Minibinder design against a bacterial peptide-methionine (R)-S-oxide reductase

Target sequence: MKRRHFIQQVLTAATAVWAGAARAAAKPDWKQLLPPAAYAVLFEEDTEPPYTSPLLNEHRPGHFVCAACYQPLFDAATKYESGTGWPSFFRPLPDAVATQRDFKLLVPRTEYHCSHCGGHQGHVFDDGPAPTGLRYCNNGVALHFVPREQPLPVLRG

Starting binder sequence: QPILREVRRLIREMMAADRADDDRAFRRALREFLRVTGQEELFRGVVLTEEDRHELAYELARIYLQ

Backbone model:
């Protein structure tokens, strides 16, 4: 075997190993993993009806995580009763959400979504309580509650 | 916008009245909402069934509160 052919084969195989190791993980099939109502909110920007979420009555210490990717979004200490019929928070966890302007309705709104998976969560308003004056109005089907006593779930996606 | 905050407050009042089945409180908040939005003439002769009240509160809440 000529020396040049052997060297080329070793370099080609090493390149293939690096290319294989650099493959991105496939995105989860959220439609199969999520209940239909949660998928519709998170990835089709639907809105759940008011006063339907069991999380309206959730008062324990802990975290609210994205129902899709399990990223923590809110500390339960930021949850409050807004009188709107949706779970409401005055502050997200640092970097947990990203925002965009929403002009789909006659009144412009500020949409927010999970910064990890991009799943729609709700809209933020300036009619909230101290200390922030903000109301993060969330769809309950887009959240899971994790009690303080339990470890946070491992991120997926 | 101050007017949007007042509109949101009135819609919260309508939703609370609707859930309490308090028609008098609902009609008071609805009238004020129509006044603030320049539509008070629509309140004259308004007859709302319980189902109409539920639907109106729902749609206003979806538009202004979520």
């Amino acid at each position: 075997m000529k020396r040049r052919h052997f060297i080329q084969q070793v370099l080609t195989a090493a390149t293939a190993v690096w290319a294989g190791a650099a493959r991105a993980a496939a995105k989860p099939d959220w439609k199969q993993l999520l209940p239909p109502a949660a998928y519709a909110v998170l990835f089709e920007e639907d809105t759940e009806p008011p006063y339907t979420s069991p999380l309206l009555n959730e008062h324990r210490p802990g975290h609210f995580v994205c129902a899709a990717c399990y990223q923590p979004l809110f500390d339960a200490a930021t949850k409050y009763e807004s009188g709107t019929g949706w779970p409401s928070f005055f502050r997200p966890l640092p970097d947990a959400v990203a925002t965009q302007r929403d002009f789909k309705l006659l009144v412009p709104r500020t949409e927010y979504h999970c910064s990890h998976c991009g799943g729609h969560q709700g809209h933020v308003f300036d009619d909230g309580p101290a200390p922030t004056g903000l109301r993060y109005c969330n769809n309950g089907v887009a959240l899971h509650f994790v009690p303080r006593e339990q470890p946070l779930p491992v991120l997926r996606g | 916008q101050p007017i949007l905050r007042e509109v949101r407050r009135l819609i919260r009042e309508m939703m609370a009245a609707d859930r309490a089945d308090d028609d008098r409180a609902f009609r008071r908040a609805l009238r004020e909402f129509l006044r603030v939005t320049g539509q008070e003439e629509l309140f004259r002769g308004v007859v709302l069934t319980e189902e109409d009240r539920h639907e109106l509160a729902y749609e206003l809440a979806r538009i202004y509160l979520q």

All structures and effects on binding described here were computed from a model of the interface, and none was measured.

The first mutant combined Arg5Asn and Met15Asp in helix 1 of the binder with Ala61Asp in helix 4, and was expected to be a weaker binder than the starting design. Neither could be placed reliably on the target, so no contacts explained the difference. The starting design remained the baseline.

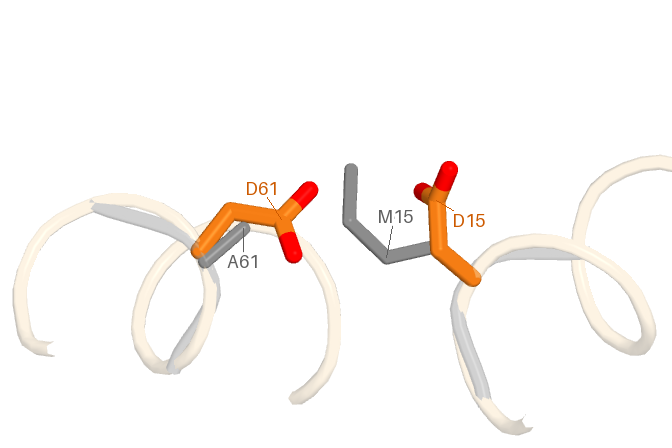
Met15Asp and Ala61Asp, with the old binder overlaid on the new pose and no target residue in range; close-ups show old side chains in gray, new ones in orange and target residues in blue. Throughout, dashed lines are the polar contacts of just the one model drawn; a bond that most other predictions lack is treated as absent in the text.

Arg62Gln, in helix 4, left predicted binding about the same. Removing this positive charge did not settle the binder into a definite position, and the replacement was not kept.

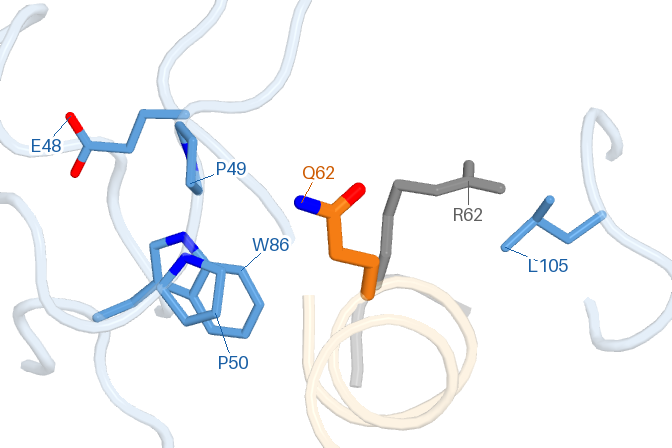
Arg62Gln with target residues Glu48, Pro49, Pro50, Trp86 and Leu105.

With Leu65Met, near the end of helix 4, the modelled interface deteriorated. Methionine is more flexible than leucine, but with both placements uncertain, the loss could not be traced to any contact. The baseline stood.

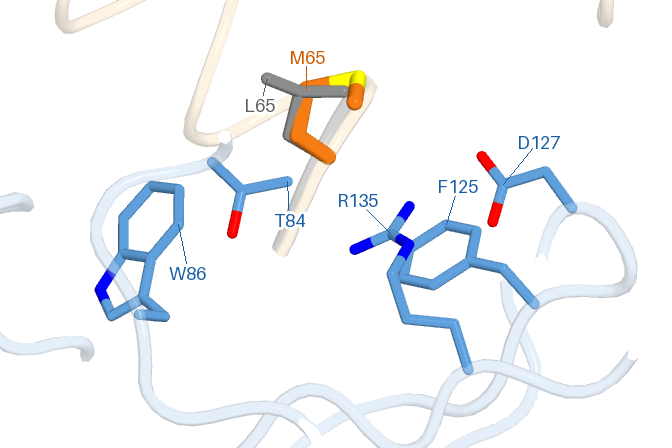
Leu65Met with target residues Thr84, Trp86, Phe125, Asp127 and Arg135.

Met15Ala was predicted to weaken binding and was discarded. It cut a long nonpolar side chain in helix 1 down to a methyl group, although there was still no dependable model of the complex to show what that side chain had been doing.

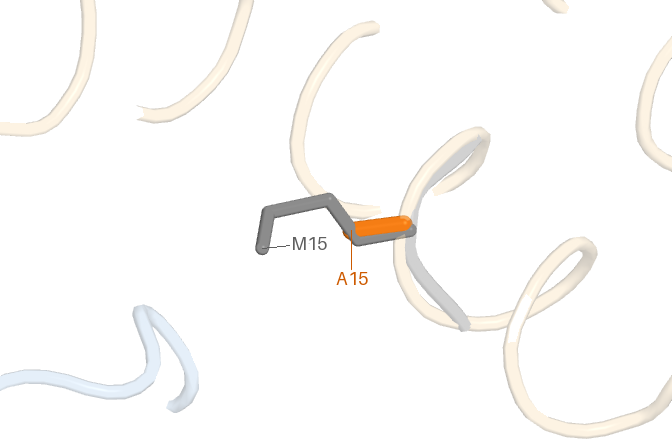
Met15Ala, with the old binder overlaid on the new pose and no target residue near enough to draw.

Asp52Thr, in helix 4, was expected to enhance affinity and became the baseline. The binder now took up a well-defined position, yet Thr52 itself made no consistent contact with the target. The benefit was presumably indirect, perhaps arising from the loss of a negative charge or a change in how the helix sat.

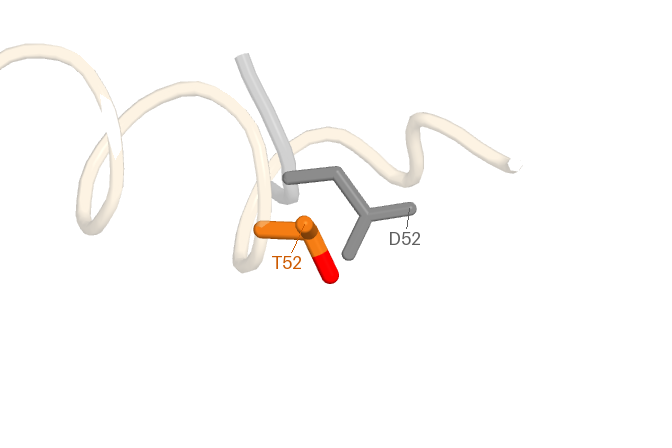
Asp52Thr, with no target residue near enough to draw.

Arg12Gln, in helix 1, made little difference to predicted binding and was not kept. Arginine had formed a salt bridge with target Asp127 and touched Gly83, but also lay near the positive Arg135. Glutamine retained only the hydrogen bond to the backbone of target Ser82, and binder Met15 lost contact with target Thr84. Giving up an attraction and a repulsion together may have roughly balanced out.

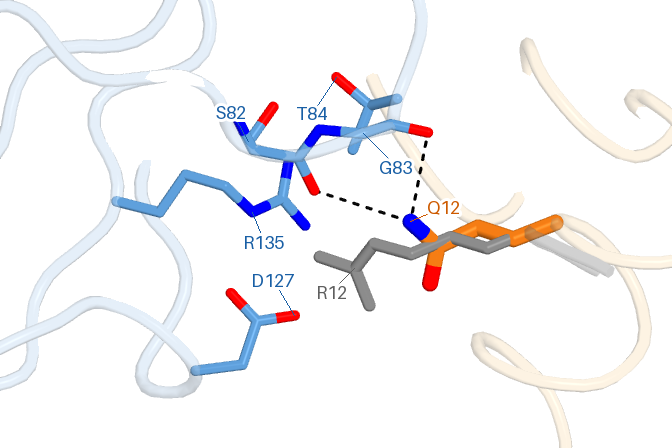
Arg12Gln with target residues Ser82, Gly83, Thr84, Asp127 and Arg135.

Arg62Gln was tried again, now with Thr52 present, and predicted binding was stronger. Arginine had rested against target Thr47, with its backbone hydrogen-bonded to Arg109, whereas glutamine lay against target Trp86. Binder Met15 and Ile63 lost their respective contacts with target Thr84 and Leu105. A shorter, neutral side chain may have suited the space beside the tryptophan better. The replacement was carried forward, and showed that a change with no effect in a poorly placed binder could matter later.

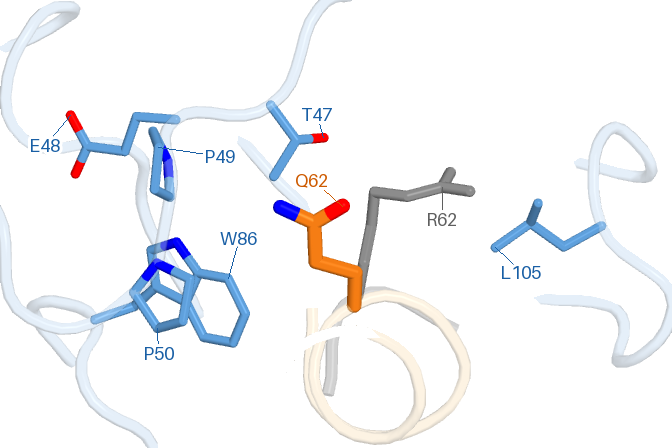
Arg62Gln with target residues Thr47, Glu48, Pro49, Pro50, Trp86 and Leu105.

The modelled interface was about as good with Tyr58Thr, in helix 4, as without it. Threonine touched target Pro50 just as tyrosine had, suggesting that the aromatic ring was dispensable. Elsewhere, binder Arg5 gained a salt bridge with target Asp126 and binder Ile63 regained target Leu105, to no net benefit. The baseline kept Tyr58.

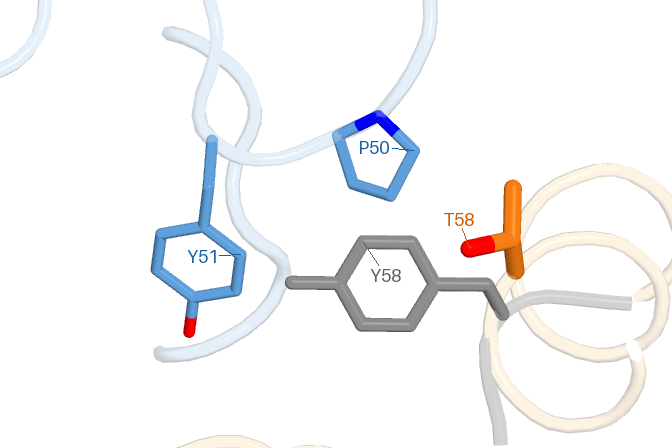
Tyr58Thr with target residues Pro50 and Tyr51.

The charge reversal Glu59Arg, in helix 4, was expected to reduce affinity and was not adopted. Neither side chain engaged the target consistently. The binder's terminal Gln66 switched a hydrogen bond from target His123 to Asn139, but this did not clearly account for the loss.

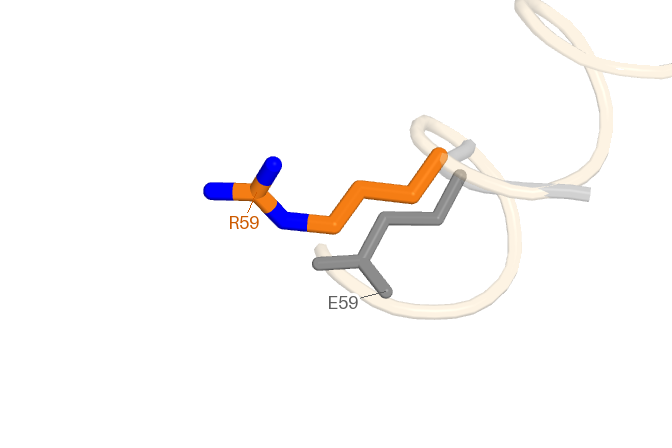
Glu59Arg, with no target residue near enough to draw.

A mutant carrying Met15Lys, Arg19Lys and Ile63Val was expected to be a much weaker binder and was dropped. In the baseline, Met15 had covered target Pro50 and Tyr51, Arg19 had leaned on Tyr51, and Ile63 had grazed Leu105 and Arg109. The mutant could no longer be positioned reliably. Placing a charged lysine against the proline and tyrosine rings was a plausible cause, though the replacements were not separated.

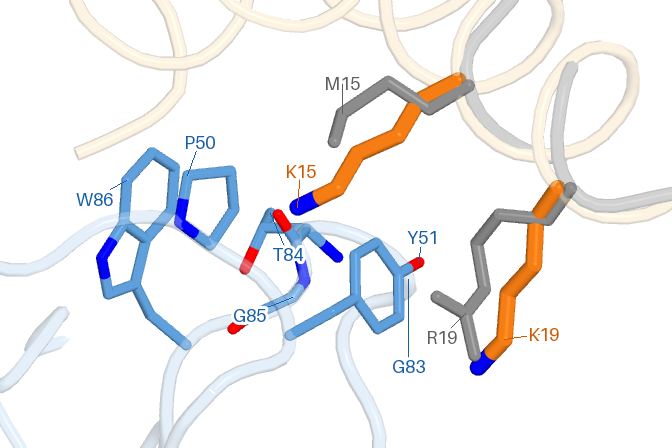
Met15Lys and Arg19Lys, overlaid on the earlier pose, with target residues including Pro50, Tyr51, Thr84 and Trp86.

Tyr58Thr, Glu59Arg and Leu65Ile together were predicted to strengthen binding greatly, and all three entered the baseline. Ile65 kept leucine's contact with target Thr84 and its backbone hydrogen bond to Arg135, and also reached Trp86. Position 58 moved from target Pro50 to Pro49, while Arg59 still had no regular partner. Binder Gln62 now lay against target Thr47, hydrogen-bonded to that residue's backbone, and used its own backbone to bond to Arg109, a partner that the backbone of binder Gln66 gave up. Binder Arg8 moved away from the like charge of target Arg135, and binder Met15 left target Tyr51.

Since Tyr58Thr alone had been neutral and Glu59Arg alone unfavorable, a better fit of the branched isoleucine beside target Trp86 was an attractive explanation. Leu65Ile was never tested by itself, however, and the gain may have needed the combination.

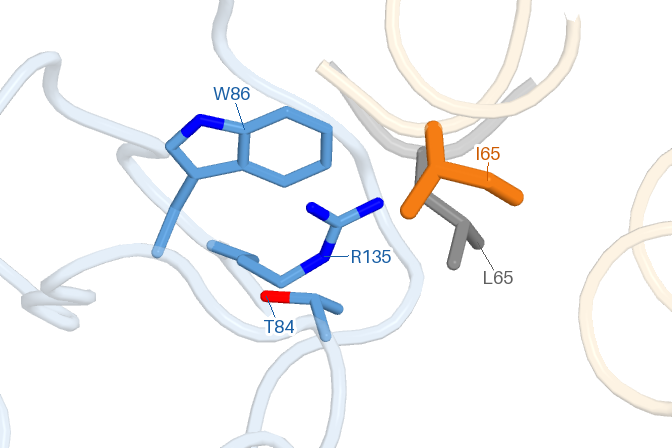
Leu65Ile with target residues Thr84, Trp86 and Arg135.

The modelled interface deteriorated sharply with Ala61Met, Ile63Tyr and Ile65Gln, which were not retained. Binder Ala61 and Ile65 had both sat against target Trp86, and Ile63 against Leu105 and Val107. No credible placement remained afterwards. Larger side chains at 61 and 63 may have crowded this surface, and a polar amide at 65 may have matched it poorly, but their separate effects were unknown.

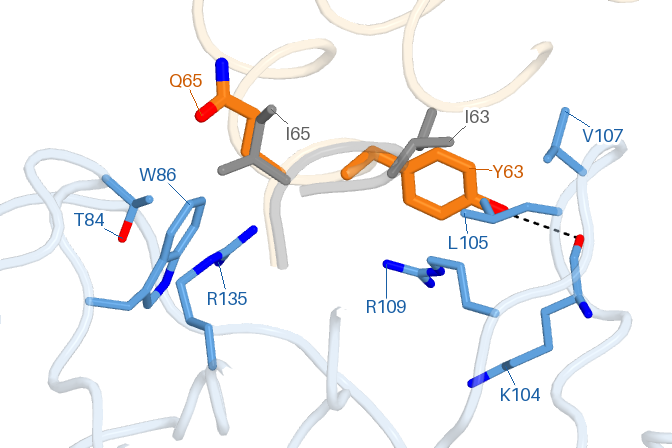
Ile63Tyr and Ile65Gln with target residues including Thr84, Trp86, Leu105, Val107 and Arg109.

For Arg8Glu, in helix 1, predicted binding was far weaker, and the baseline stayed. Arginine had lain against target Phe125, whereas glutamate lost that contact and sat near the negative Asp127. Repulsion between the carboxylates probably contributed. Binder Tyr64 also picked up a contact with target Ala14, outside the usual site.

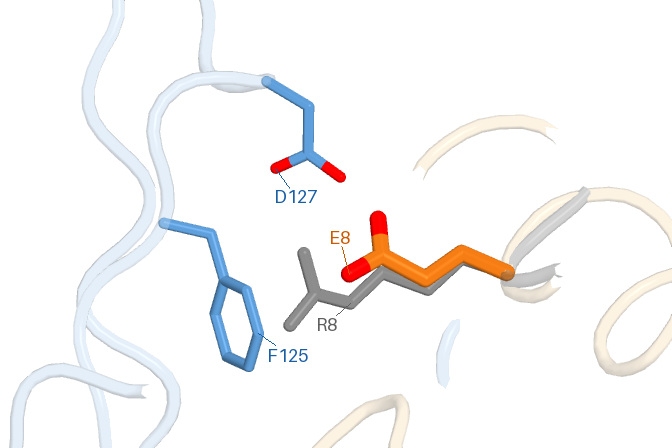
Arg8Glu with target residues Phe125 and Asp127, the old binder overlaid on the new pose.

Leu4Val, Ile63Ala and Gln66Pro in combination were expected to reduce affinity severely and were set aside. Binder Leu4 had touched target Pro108, and Ile63 had covered Leu105 and Val107. Gln66 had nestled among target Thr47, Trp86 and Cys137, hydrogen-bonding through its backbone to His123 and also to the backbone of Cys137. The mutant had no well-defined position. Smaller side chains offer less nonpolar surface, and proline lacks both a backbone NH and glutamine's amide, so any of the replacements could have contributed.

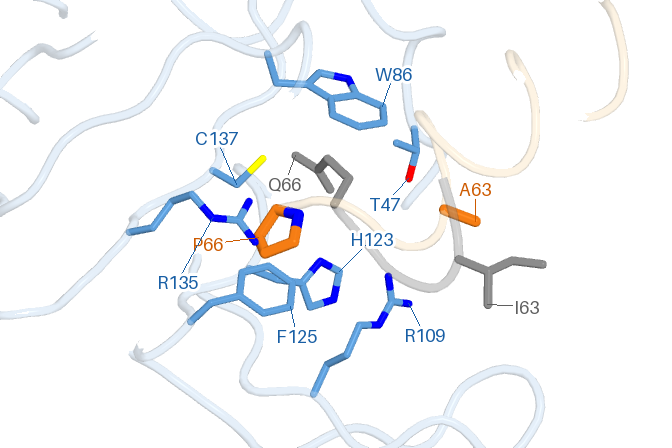
Gln66Pro and Ile63Ala, overlaid on the earlier pose, with target residues including Thr47, Trp86, Arg109, His123 and Cys137.

Leu4Tyr, in helix 1, left the expected affinity essentially unchanged and was not carried forward. The larger ring kept the contact with target Pro108 and extended to Val107. Meanwhile binder Arg8 traded target Phe125 for salt bridges with Asp126 and Asp127, at the price of approaching Arg135. Position 4 therefore had room for an aromatic residue, and Arg8 appeared to have more than one workable arrangement.

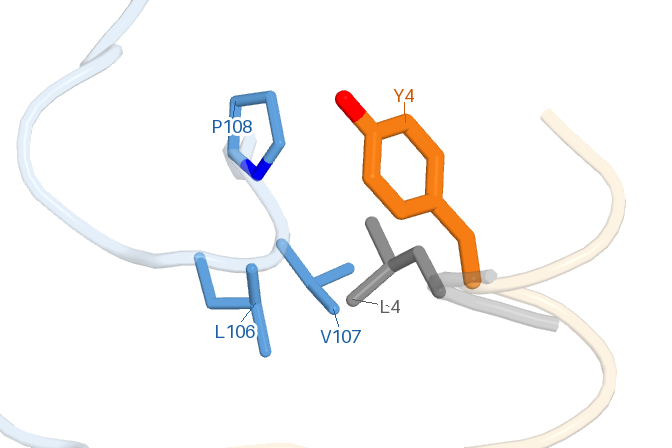
Leu4Tyr with target residues Leu106, Val107 and Pro108, the old binder overlaid on the new pose.

Combining Arg19Trp, Gln62Tyr and Tyr64Phe was predicted to weaken binding substantially, so the baseline was unchanged. Trp19 still met target Tyr51, and Phe64 still met Val107. Tyr62 kept its contacts with target Thr47, Trp86 and Arg109 but lacked glutamine's hydrogen bond to the Thr47 backbone. Binder Arg12 lost its hydrogen bond to target Ser82, binder Ile63 lost its backbone bond to target Arg109, and binder Arg8 again left target Phe125 for the aspartates. The missing hydrogen bonds may have been the cost, though no single replacement could be blamed.

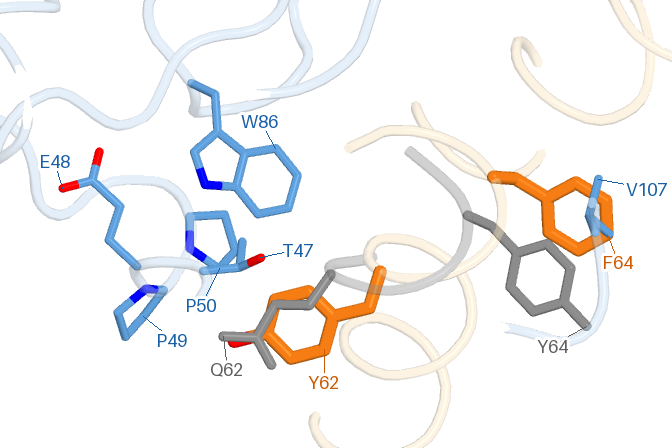
Gln62Tyr and Tyr64Phe with target residues Thr47, Glu48, Pro49, Pro50, Trp86 and Val107.

With Gln62Ser alone, predicted binding was weaker, and glutamine was retained. Serine still touched target Thr47 and kept the backbone hydrogen bond to Arg109. Although polar, it was apparently too short to reach Trp86 or to bond to the Thr47 backbone.

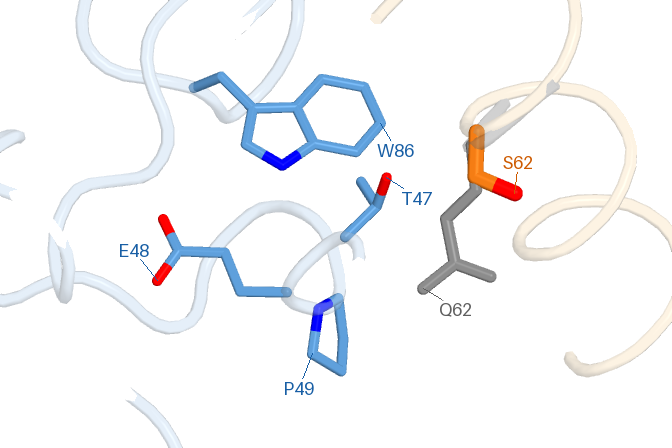
Gln62Ser with target residues Thr47, Glu48, Pro49 and Trp86.

The Gln62Leu mutant was expected to be a far weaker binder and was not kept. Leucine contacted target Thr47 and Trp86, but the hydrogen bonds to Thr47 and Arg109 were both gone, and a new contact between binder Leu4 and target Val107 did not compensate. Filling the space was seemingly not enough. Of the residues tried at 62, only glutamine both touched Trp86 and bonded to the Thr47 backbone.

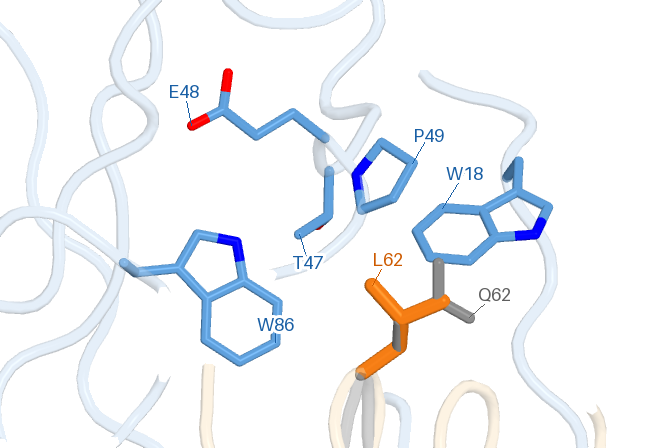
Gln62Leu with target residues Trp18, Thr47, Glu48, Pro49 and Trp86, the old binder overlaid on the new pose.

The best design overall carried Asp52Thr, Tyr58Thr, Glu59Arg, Arg62Gln and Leu65Ile. It had a confidently modelled interface and was expected to be a far stronger binder than the starting design.

Final binder sequence: QPILREVRRLIREMMAADRADDDRAFRRALREFLRVTGQEELFRGVVLTEETRHELATRLAQIYIQ

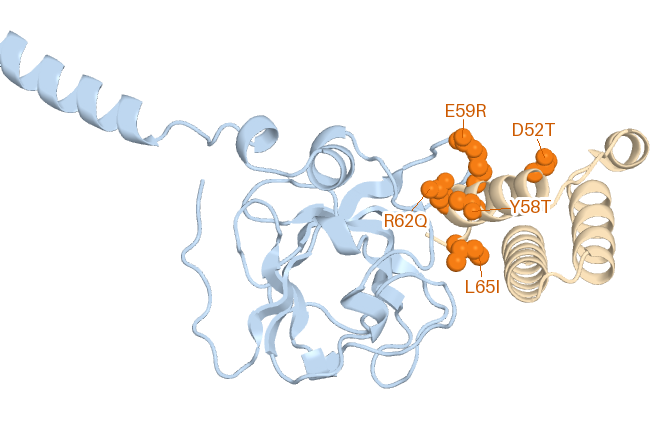
The final complex, with the target in pale blue, the binder in pale orange and the side chains that differ from the start as orange spheres.

The predictions favored a binder that gathered positions 61 to 66 on and around target Trp86. The clearest preference was for glutamine at 62, which was neutral, long enough to reach the tryptophan and able to hydrogen-bond to the target Thr47 backbone. Around it, the best design had a small Ala61 and a branched Ile65 against target Trp86, Ile63 and Tyr64 on the nonpolar Leu105 and Val107 patch, and Gln66 bonded to target His123 and Cys137. The binder backbone at 62, 63 and 65 also bonded to target Arg109 or Arg135. Support for these neighboring side chains came mainly from combined replacements and was less certain.

In helix 1, the predictions favored Arg8 near target Phe125 and Asp127 and, more tentatively, a nonpolar Met15 on target Pro50, with Arg19 beside target Tyr51. Positions 4, 12 and 58 tolerated the alternatives tried, and Thr52 helped without a consistent contact. The models argued against an acidic residue at 8 and against arginine, serine or leucine at 62. They also disfavored combinations that put charge at 15, shrank or enlarged Ile63, made 65 polar or placed proline at 66.